# Fitting a minibinder to a NadR/Ttd14 AAA domain

How can a small protein cover a broad, oily surface while also accommodating the charges around it? This site on the NadR/Ttd14 AAA domain-containing protein from a Planctomycetota bacterium poses that problem. Its helices display aromatic and aliphatic side chains, bordered by lysine, aspartate and glutamate. The structures and binding effects described here are all computed, and none has been measured.

Target sequence: MDKKFIFDFAGSHCTGKTTLMKSVKKEILDLGYSCEIIESVTRDLVINKGFALYGKTDGLSQVMFSYFNYGSILACEAQVVLSTAFGVRPLAYSICAESVGSEVETMHWQYLRFFASKEFQNCRTVTWFYLPVTFTMEEDGIRVVDEPYRLKVDDTVNHIFDSIKHHHIYGSRRRMLDTAMEVIRRFLC

Starting minibinder, 64 residues long: MVNLKKVFRKALKIPASSANDEEAEEKVEKFINEVIAEADDDDDKKYLRLLLKAIKFFLRQRRR

In silico complex, binder last:
């Protein structure tokens, strides 16, 4: 049975996730595995379909975004999937978005706990990497961003990881890559 | 242009009005495919297919 591996890079925006994932993908391809990066569809939905983000979003939209993201990740046929929205990040945003309410938060917790369960991971593994905010990275992402909100999301991700097994990834680009690949090689080799 | 949120809301209500998860899956798939067939926008079709895949996955997990 060919086992599939999901490595989810969870963190607030502007934490170096995209650059790291590109480097990780290159290493995985060099090891002889098929690998795809599956980023969140949320930005596309906001830009191209007029959905709201942050404080203007609602609970139904947040659940729908999660379903689209989970569908993308689950539909991927690569041996290795590098994702950003498999459980943790959607939950963090639902907690931070005051407009969505506790019922949506509960649903996101249920999905995350299911993804972390042995039942779900019987045919595939899920490994969460936590990329904390460590410096002001004004231009690391696409935007000069609401820094208090970026930090609120980081705090929330950190809190979620009190309950979910994960690996911290921080430091220089080289150190981050080495740390991620040390963990990934344990699964692939 | 498809109202993705309205479609999602309707799809989520189908399991509660179904006799079991197999019937729920059949009804959701039929509903979503009908919406896809009438959609004009390829992006809407893409999102509807992702939605269907996710719903089917979660329904099938409940049967195990």
């Amino acid at each position: 049975m060919d086992k599939k591996f999901i490595f989810d890079f969870a963190g607030s925006h502007c934490t170096g996730k995209t650059t790291l994932m590109k480097s990780v993908k290159k290493e995985i391809l060099d090891l002889g595995y098929s690998c795809e990066i599956i980023e969140s569809v949320t930005r596309d939905l906001v830009i191209n379909k007029g959905f709201a983000l942050y404080g203007k979003t609602d609970g139904l939209s947040q659940v729908m975004f999660s379903y689209f993201n989970y569908g993308s990740i689950l539909a991927c046929e690569a041996q290795v999937v590098l994702s950003t929205a498999f459980g943790v990040r959607p939950l963090a945003y639902s907690i931070c978005a005051e407009s969505v309410g506790s019922e949506v938060e509960t649903m996101h917790w249920q999905y995350l706990r299911f993804f972390a369960s042995k039942e779900f991971q019987n045919c595939r593994t899920v490994t969460w990497f936590y990329l904390p905010v460590t410096f002001t990275m004004e231009e690391d992402g696409i935007r000069v961003v609401d820094e208090p909100y970026r930090l609120k999301v980081d705090d929330t991700v950190n809190h979620i990881f009190d309950s979910i097994k994960h690996h911290h990834i921080y430091g220089s680009r080289r150190r981050m890559l080495d740390t991620a690949m040390e963990v990934i090689r344990r699964f692939l080799c | 242009m498809v109202n993705l949120k309205k479609v999602f809301r309707k799809a989520l209500k189908i399991p509660a009005s179904s006799a079991n998860d197999e019937e729920a899956e059949e009804k959701v798939e039929k509903f979503i495919n009908e919406v896809i067939a009438e959609a004009d926008d390829d992006d809407d079709k893409k999102y509807l297919r992702l939605l269907l895949k996710a719903i089917k996955f979660f329904l099938r997990q409940r049967r195990r």

The binder meets the target mainly through its first and third helices. Each trial makes one or more replacements in the working design, the best one so far, and is compared with it.

## The start of the third helix

What happens with Asp43→Ser, near the start of the binder's third helix? Predicted binding is improved. The aspartate only grazes target Lys49, whereas the serine forms a hydrogen bond with it. Binder Asp41 and Asp44 already make salt bridges to that lysine, so a neutral hydroxyl may suit this spot better than more negative charge. Ser43 enters the working design.

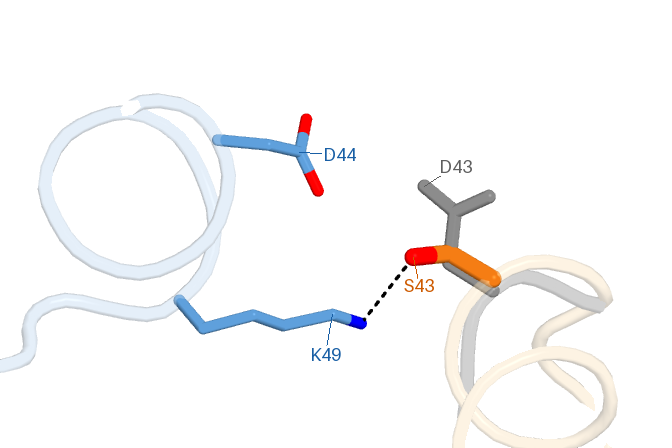
Asp43→Ser is shown near target Asp44 and Lys49, with the old side chain gray, the new one orange and the target's residues blue. The close-ups each come from a single predicted structure, whose polar contacts are dashed; the text counts only contacts that most of the models share.

## The first helix and the aromatic center

How does the binder fare with Phe8→Met in the first helix and Tyr47→Lys in the third? The modelled interface deteriorates sharply, and no reliable bound arrangement emerges. In the working design, Phe8 lies against target Leu60, Val63, Met64 and Tyr67. Binder Tyr47 covers target Val41, Leu45, Lys49 and Phe68 and hydrogen-bonds to target Asp44. Losing both rings probably removes much of this packing, though their effects cannot be separated here.

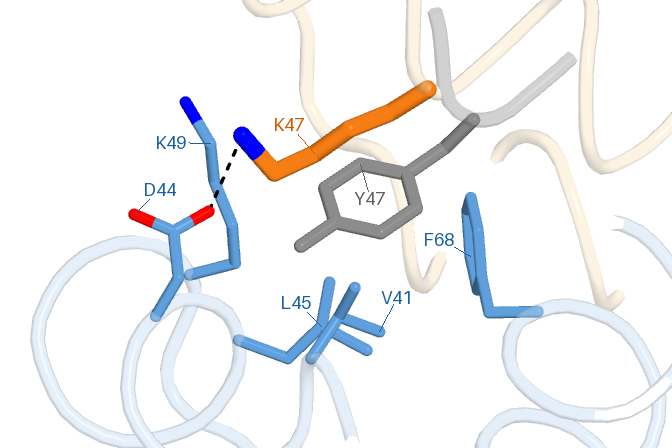
Tyr47→Lys is shown with target Val41, Asp44, Leu45, Lys49 and Phe68.

What follows from Lys5→His and Arg9→Ser, both in the first helix? Predicted binding is reduced. Binder Lys5 forms a salt bridge with target Asp58, hydrogen-bonds to Ser61 and rests against Leu60 and Met64. Histidine keeps the Ser61 and Leu60 contacts and reaches target Phe51, but loses Asp58 and Met64. Binder Ser9 scarcely reaches target Leu60, where the arginine packs. Either shortened side chain could be responsible.

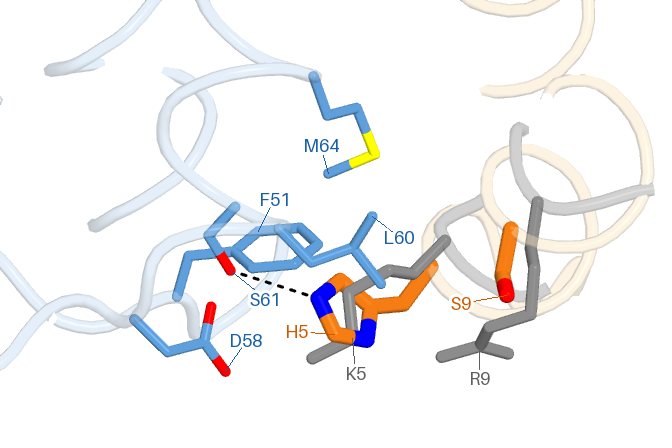
Lys5→His and Arg9→Ser appear beside target Phe51, Asp58, Leu60, Ser61 and Met64.

What if Lys5→Ala is paired with Leu51→Met in the third helix? The modelled interface deteriorates. Alanine can make neither the lysine's salt bridge nor its hydrogen bond, and methionine keeps the leucine's contact with target Phe68 but loses Tyr67. Binder Leu4 gains a contact with target Met64, which apparently does not compensate.

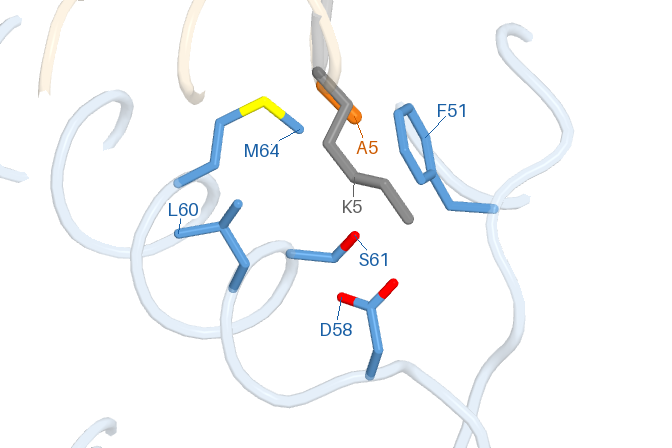
Lys5→Ala is drawn with target Phe51, Asp58, Leu60, Ser61 and Met64.

What does Ile55→Phe do, farther along the third helix? It reduces predicted binding. Both side chains lie against target Tyr67, and binder Leu4 gains contacts with target Lys49 and Phe51, so the contacts do not explain the decline.

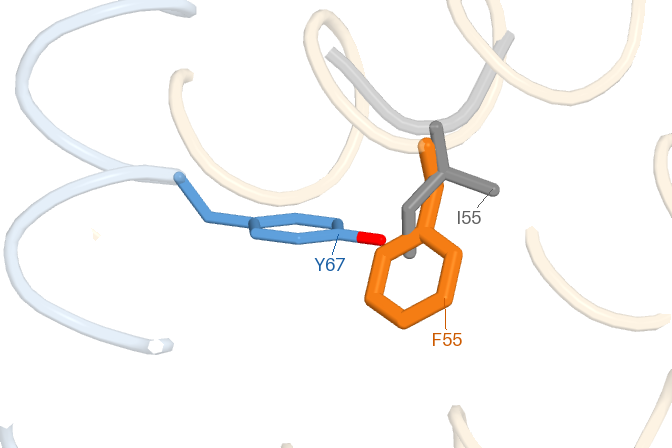
Ile55→Phe is shown next to target Tyr67.

How do Lys5→Thr and, late in the third helix, Phe57→Trp work out together? Predicted binding is reduced. Threonine retains target Leu60 and the hydrogen bond to Ser61, but gives up Met64 and the Asp58 salt bridge. Tryptophan keeps target Leu74 and Phe120 and adds Phe114, while binder Leu4 picks up target Met64. Every Lys5 variant loses the salt bridge, which suggests that it matters, although each comes with a second replacement.

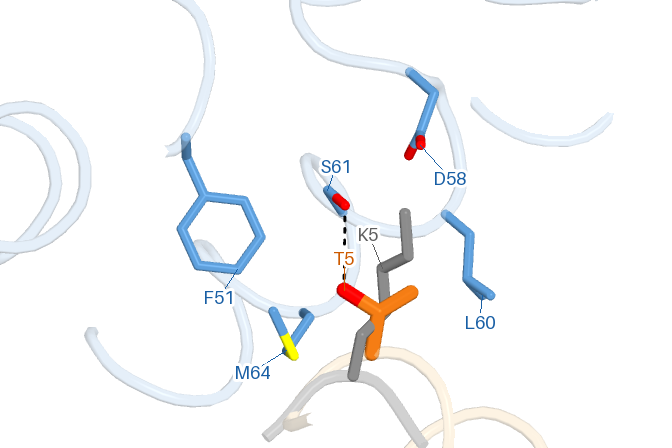
Lys5→Thr appears among target Phe51, Asp58, Leu60, Ser61 and Met64.

## The acidic cluster and the hydrophobic face

What comes of Asp41→Ser, in the loop before the third helix, with Phe58→His near that helix's far end? Predicted binding is greatly reduced. Serine gives up the salt bridge to target Lys49. Binder Phe58 nestles among target Tyr67, Tyr70, Tyr111, Phe114 and Phe115, whereas the smaller, more polar histidine only brushes Tyr67 and Tyr111. Binder Leu51 also loses target Phe68, while binder Leu4 gains target Lys49. Both the lost charge pair and the lost aromatic packing are plausible causes.

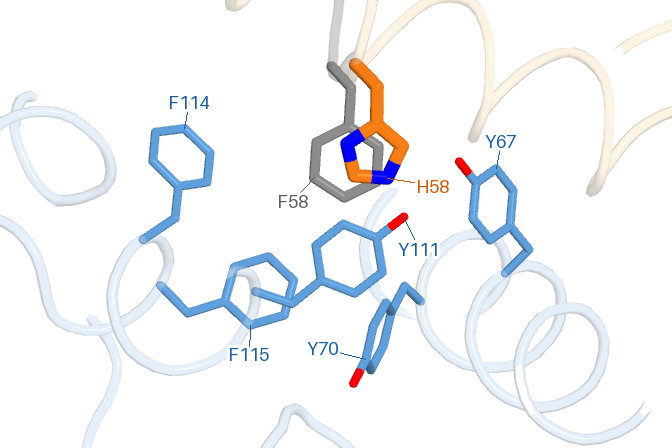
Phe58→His is shown with target Tyr67, Tyr70, Tyr111, Phe114 and Phe115.

What is the effect of Asp44→Ile, early in the binder's third helix? The modelled interface deteriorates severely. The salt bridge to target Lys49 becomes a simple packing contact, and binder Tyr47 loses its own contact with that lysine. Because this replacement stands alone, it points to the value of the carboxylate, which may both balance the lysine's charge and hold it beside the tyrosine.

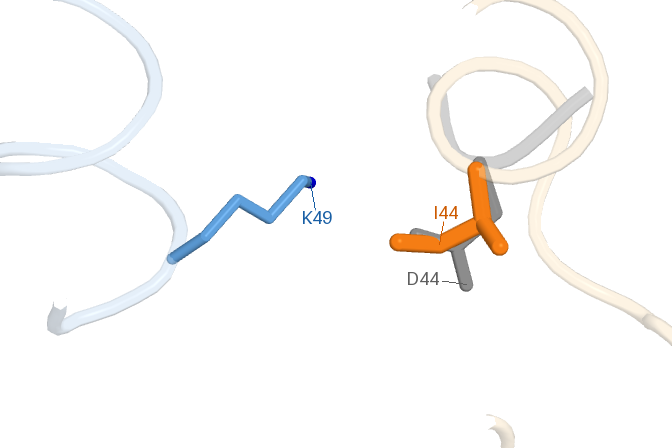
The binder's Asp44→Ile is drawn beside target Lys49.

How does the design respond to Phe8→Ile alone? Predicted binding is reduced by a wide margin, and the binder can no longer be placed with confidence. Isoleucine is hydrophobic too, so oiliness alone seems insufficient. A compact, branched side chain probably cannot span target Leu60, Val63, Met64 and Tyr67 as the flat ring does.

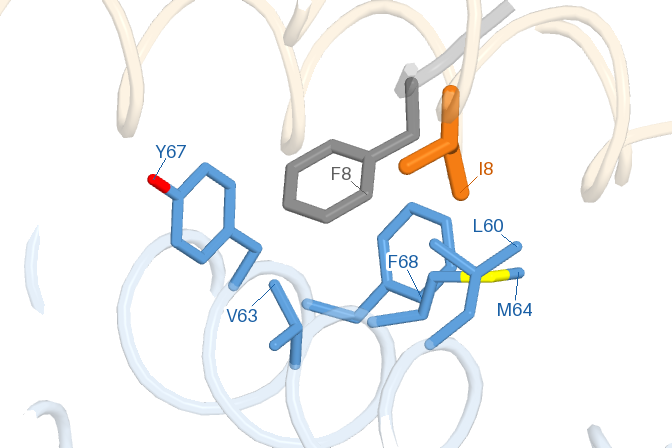
Phe8→Ile appears with target Leu60, Val63, Met64, Tyr67 and Phe68.

What about the binder replacements Asp44→Tyr and Leu51→Lys? The modelled interface deteriorates greatly, leaving no trustworthy structure from which to read new contacts. Tyrosine removes a negative partner of target Lys49, and lysine brings a charge to where leucine lies against target Tyr67 and Phe68. Burying an unpaired charge is generally costly, but losing the aspartate might be enough by itself, judging from Asp44→Ile.

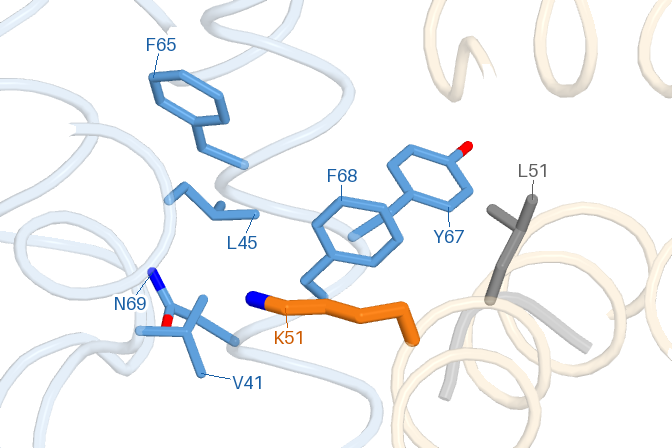
Leu51→Lys is laid onto the earlier design's pose, near target Val41, Leu45, Tyr67 and Phe68.

Where do Ser43→Tyr and Leu51→Ile lead? Predicted binding is much reduced. Tyrosine settles against target Asn48, and the serine's hydrogen bond to target Lys49 is gone. Isoleucine, like methionine at this position, keeps target Phe68 but loses Tyr67. Binder Tyr47 also loses target Val41, Lys49 and its hydrogen bond to target Asp44, suggesting that one or both replacements disturb the residue that sits between them on the helix face.

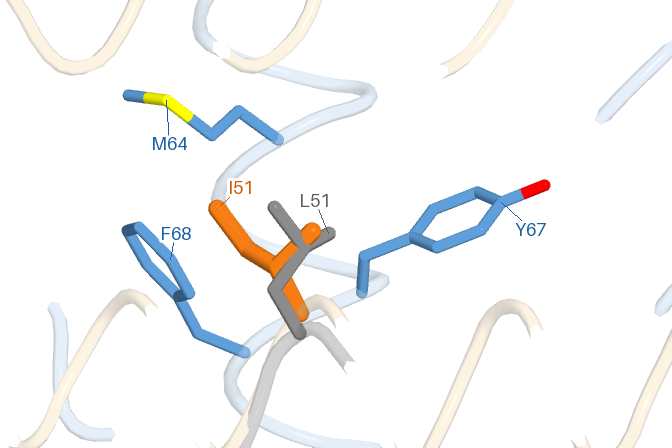
Leu51→Ile is shown with target Met64, Tyr67 and Phe68.

## Along the third helix to the C-terminus

What does Phe57→Leu do on its own? Predicted binding is reduced. Leucine still meets target Leu74 but no longer reaches Phe120. The ring's extra reach seems useful, although the earlier tryptophan variant, with its accompanying replacement, leaves open whether a still larger ring helps.

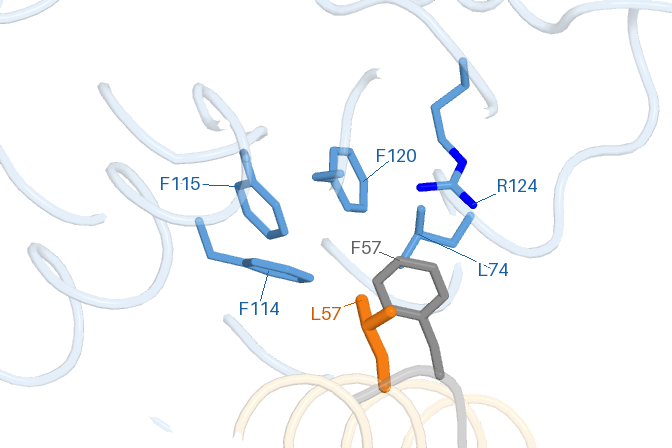
Phe57→Leu is drawn with target Leu74, Phe114, Phe115, Phe120 and Arg124.

How does the pair Phe8→Asn and Tyr47→Leu fare? The modelled interface deteriorates drastically, and the binder's placement becomes uncertain. Asparagine offers a small polar amide to the hydrophobic patch around target Val63 and Met64. Leucine lacks both the tyrosine's ring and the hydroxyl suited to bonding with target Asp44. Given the result for Phe8→Ile, the change at binder position 8 could account for this alone.

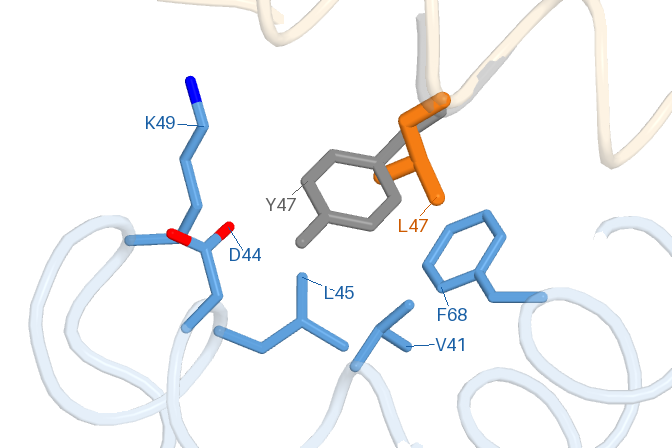
Tyr47→Leu is laid onto the earlier design's pose, with target Val41, Asp44, Leu45, Lys49 and Phe68.

What happens when Tyr47→Thr accompanies Phe57→Leu? Predicted binding is strongly reduced, with no dependable model of the complex. Phe57→Leu alone causes a smaller decline, so the further loss implicates binder position 47. Threonine has a hydroxyl, but is probably too short to reach target Asp44 or to cover the surface from Val41 to Phe68.

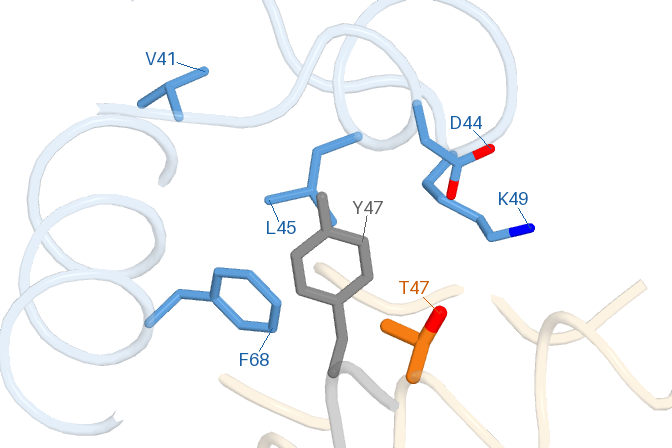
Tyr47→Thr appears beside target Val41, Asp44, Leu45, Lys49 and Phe68.

What results from Leu50→Tyr, midway along the third helix, and Arg64→Gln at the binder's C-terminus? Predicted binding is greatly improved. Tyrosine keeps the leucine's contacts with target Phe68 and Ser72 and adds Gly71. Glycine has no side chain, so it may leave a shallow space that a flat ring can cover. Binder Arg64 has no lasting contact with the target, and glutamine only skims target Glu119. The contacts make the tyrosine the likelier contributor, but neither replacement is tested alone. Both join Ser43 in the working design.

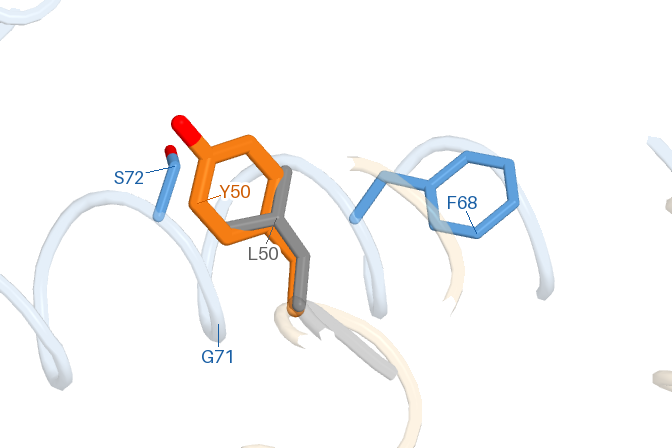
Leu50→Tyr is shown with target Phe68, Gly71 and Ser72.

How do Arg60→Glu and Gln61→Met, at the end of the third helix, affect the design? Predicted binding is essentially unchanged. Neither side chain at binder position 60 engages the target consistently, which may be why the charge reversal is tolerated. Methionine rests against target Phe114 just as glutamine does. Binder Leu12 gains a contact with target Tyr67, to no evident benefit, and the pair is not kept.

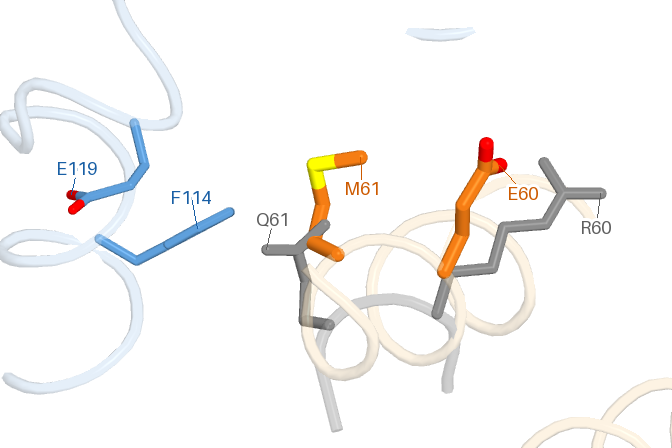
Gln61→Met and Arg60→Glu are drawn with target Phe114 and Glu119.

And Gln61→Met by itself? It also leaves predicted binding about the same, and the working design retains glutamine. Either side chain lies against target Phe114, so this edge contact appears to accept an amide as readily as a thioether.

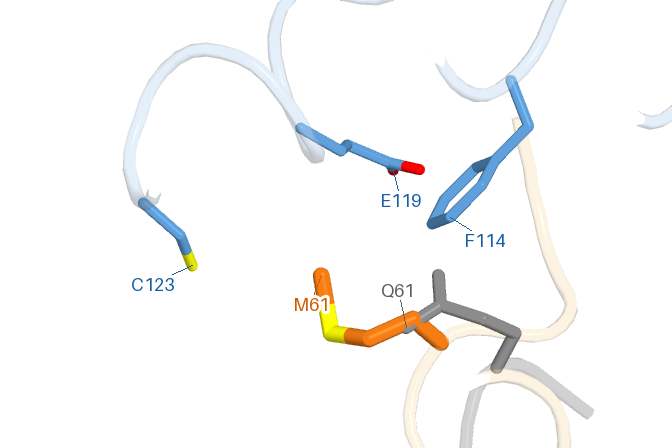
Gln61→Met appears near target Phe114, Glu119 and Cys123.

## The interface as a whole

The best design overall carries Asp43→Ser, Leu50→Tyr and Arg64→Gln. Its predicted binding is greatly improved over the start, and its interface is modelled with confidence.

Final sequence: MVNLKKVFRKALKIPASSANDEEAEEKVEKFINEVIAEADDDSDKKYLRYLLKAIKFFLRQRRQ

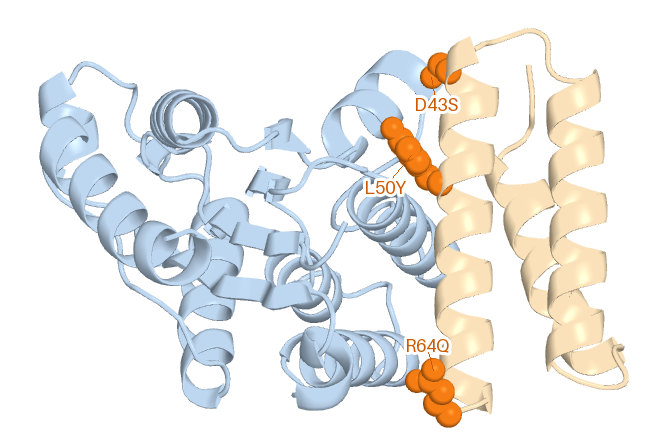
The whole final complex is shown with the target pale blue, the binder pale orange and the side chains that differ from the start as orange spheres.

What, then, does this target want from a binder? The predictions favor aromatic side chains spread across its hydrophobic face. Single replacements support binder Phe8, against target Leu60, Val63, Met64 and Tyr67, and binder Phe57, against target Leu74 and Phe120. Paired replacements suggest keeping binder Tyr47 for its packing and its hydrogen bond to target Asp44, Phe58 for the target's aromatic cluster, and Tyr50 for the surface around target Gly71. Close to target Tyr67, the preferred binder residues remain aliphatic: Ile55 and, less certainly, Leu51.

At the rim, the predictions favor matched polar partners. Binder Asp41, Ser43 and Asp44 gather around target Lys49, with the clearest evidence for the serine and for Asp44, while binder Lys5 pairs with target Asp58. Binder positions 60 and 61 appear more permissive.

The changes to avoid, on these predictions, are shrinking the aromatic anchors, removing salt bridges, putting polar or charged groups into the hydrophobic center, and assuming that a larger ring always helps, since phenylalanine at binder position 55 reduces predicted binding.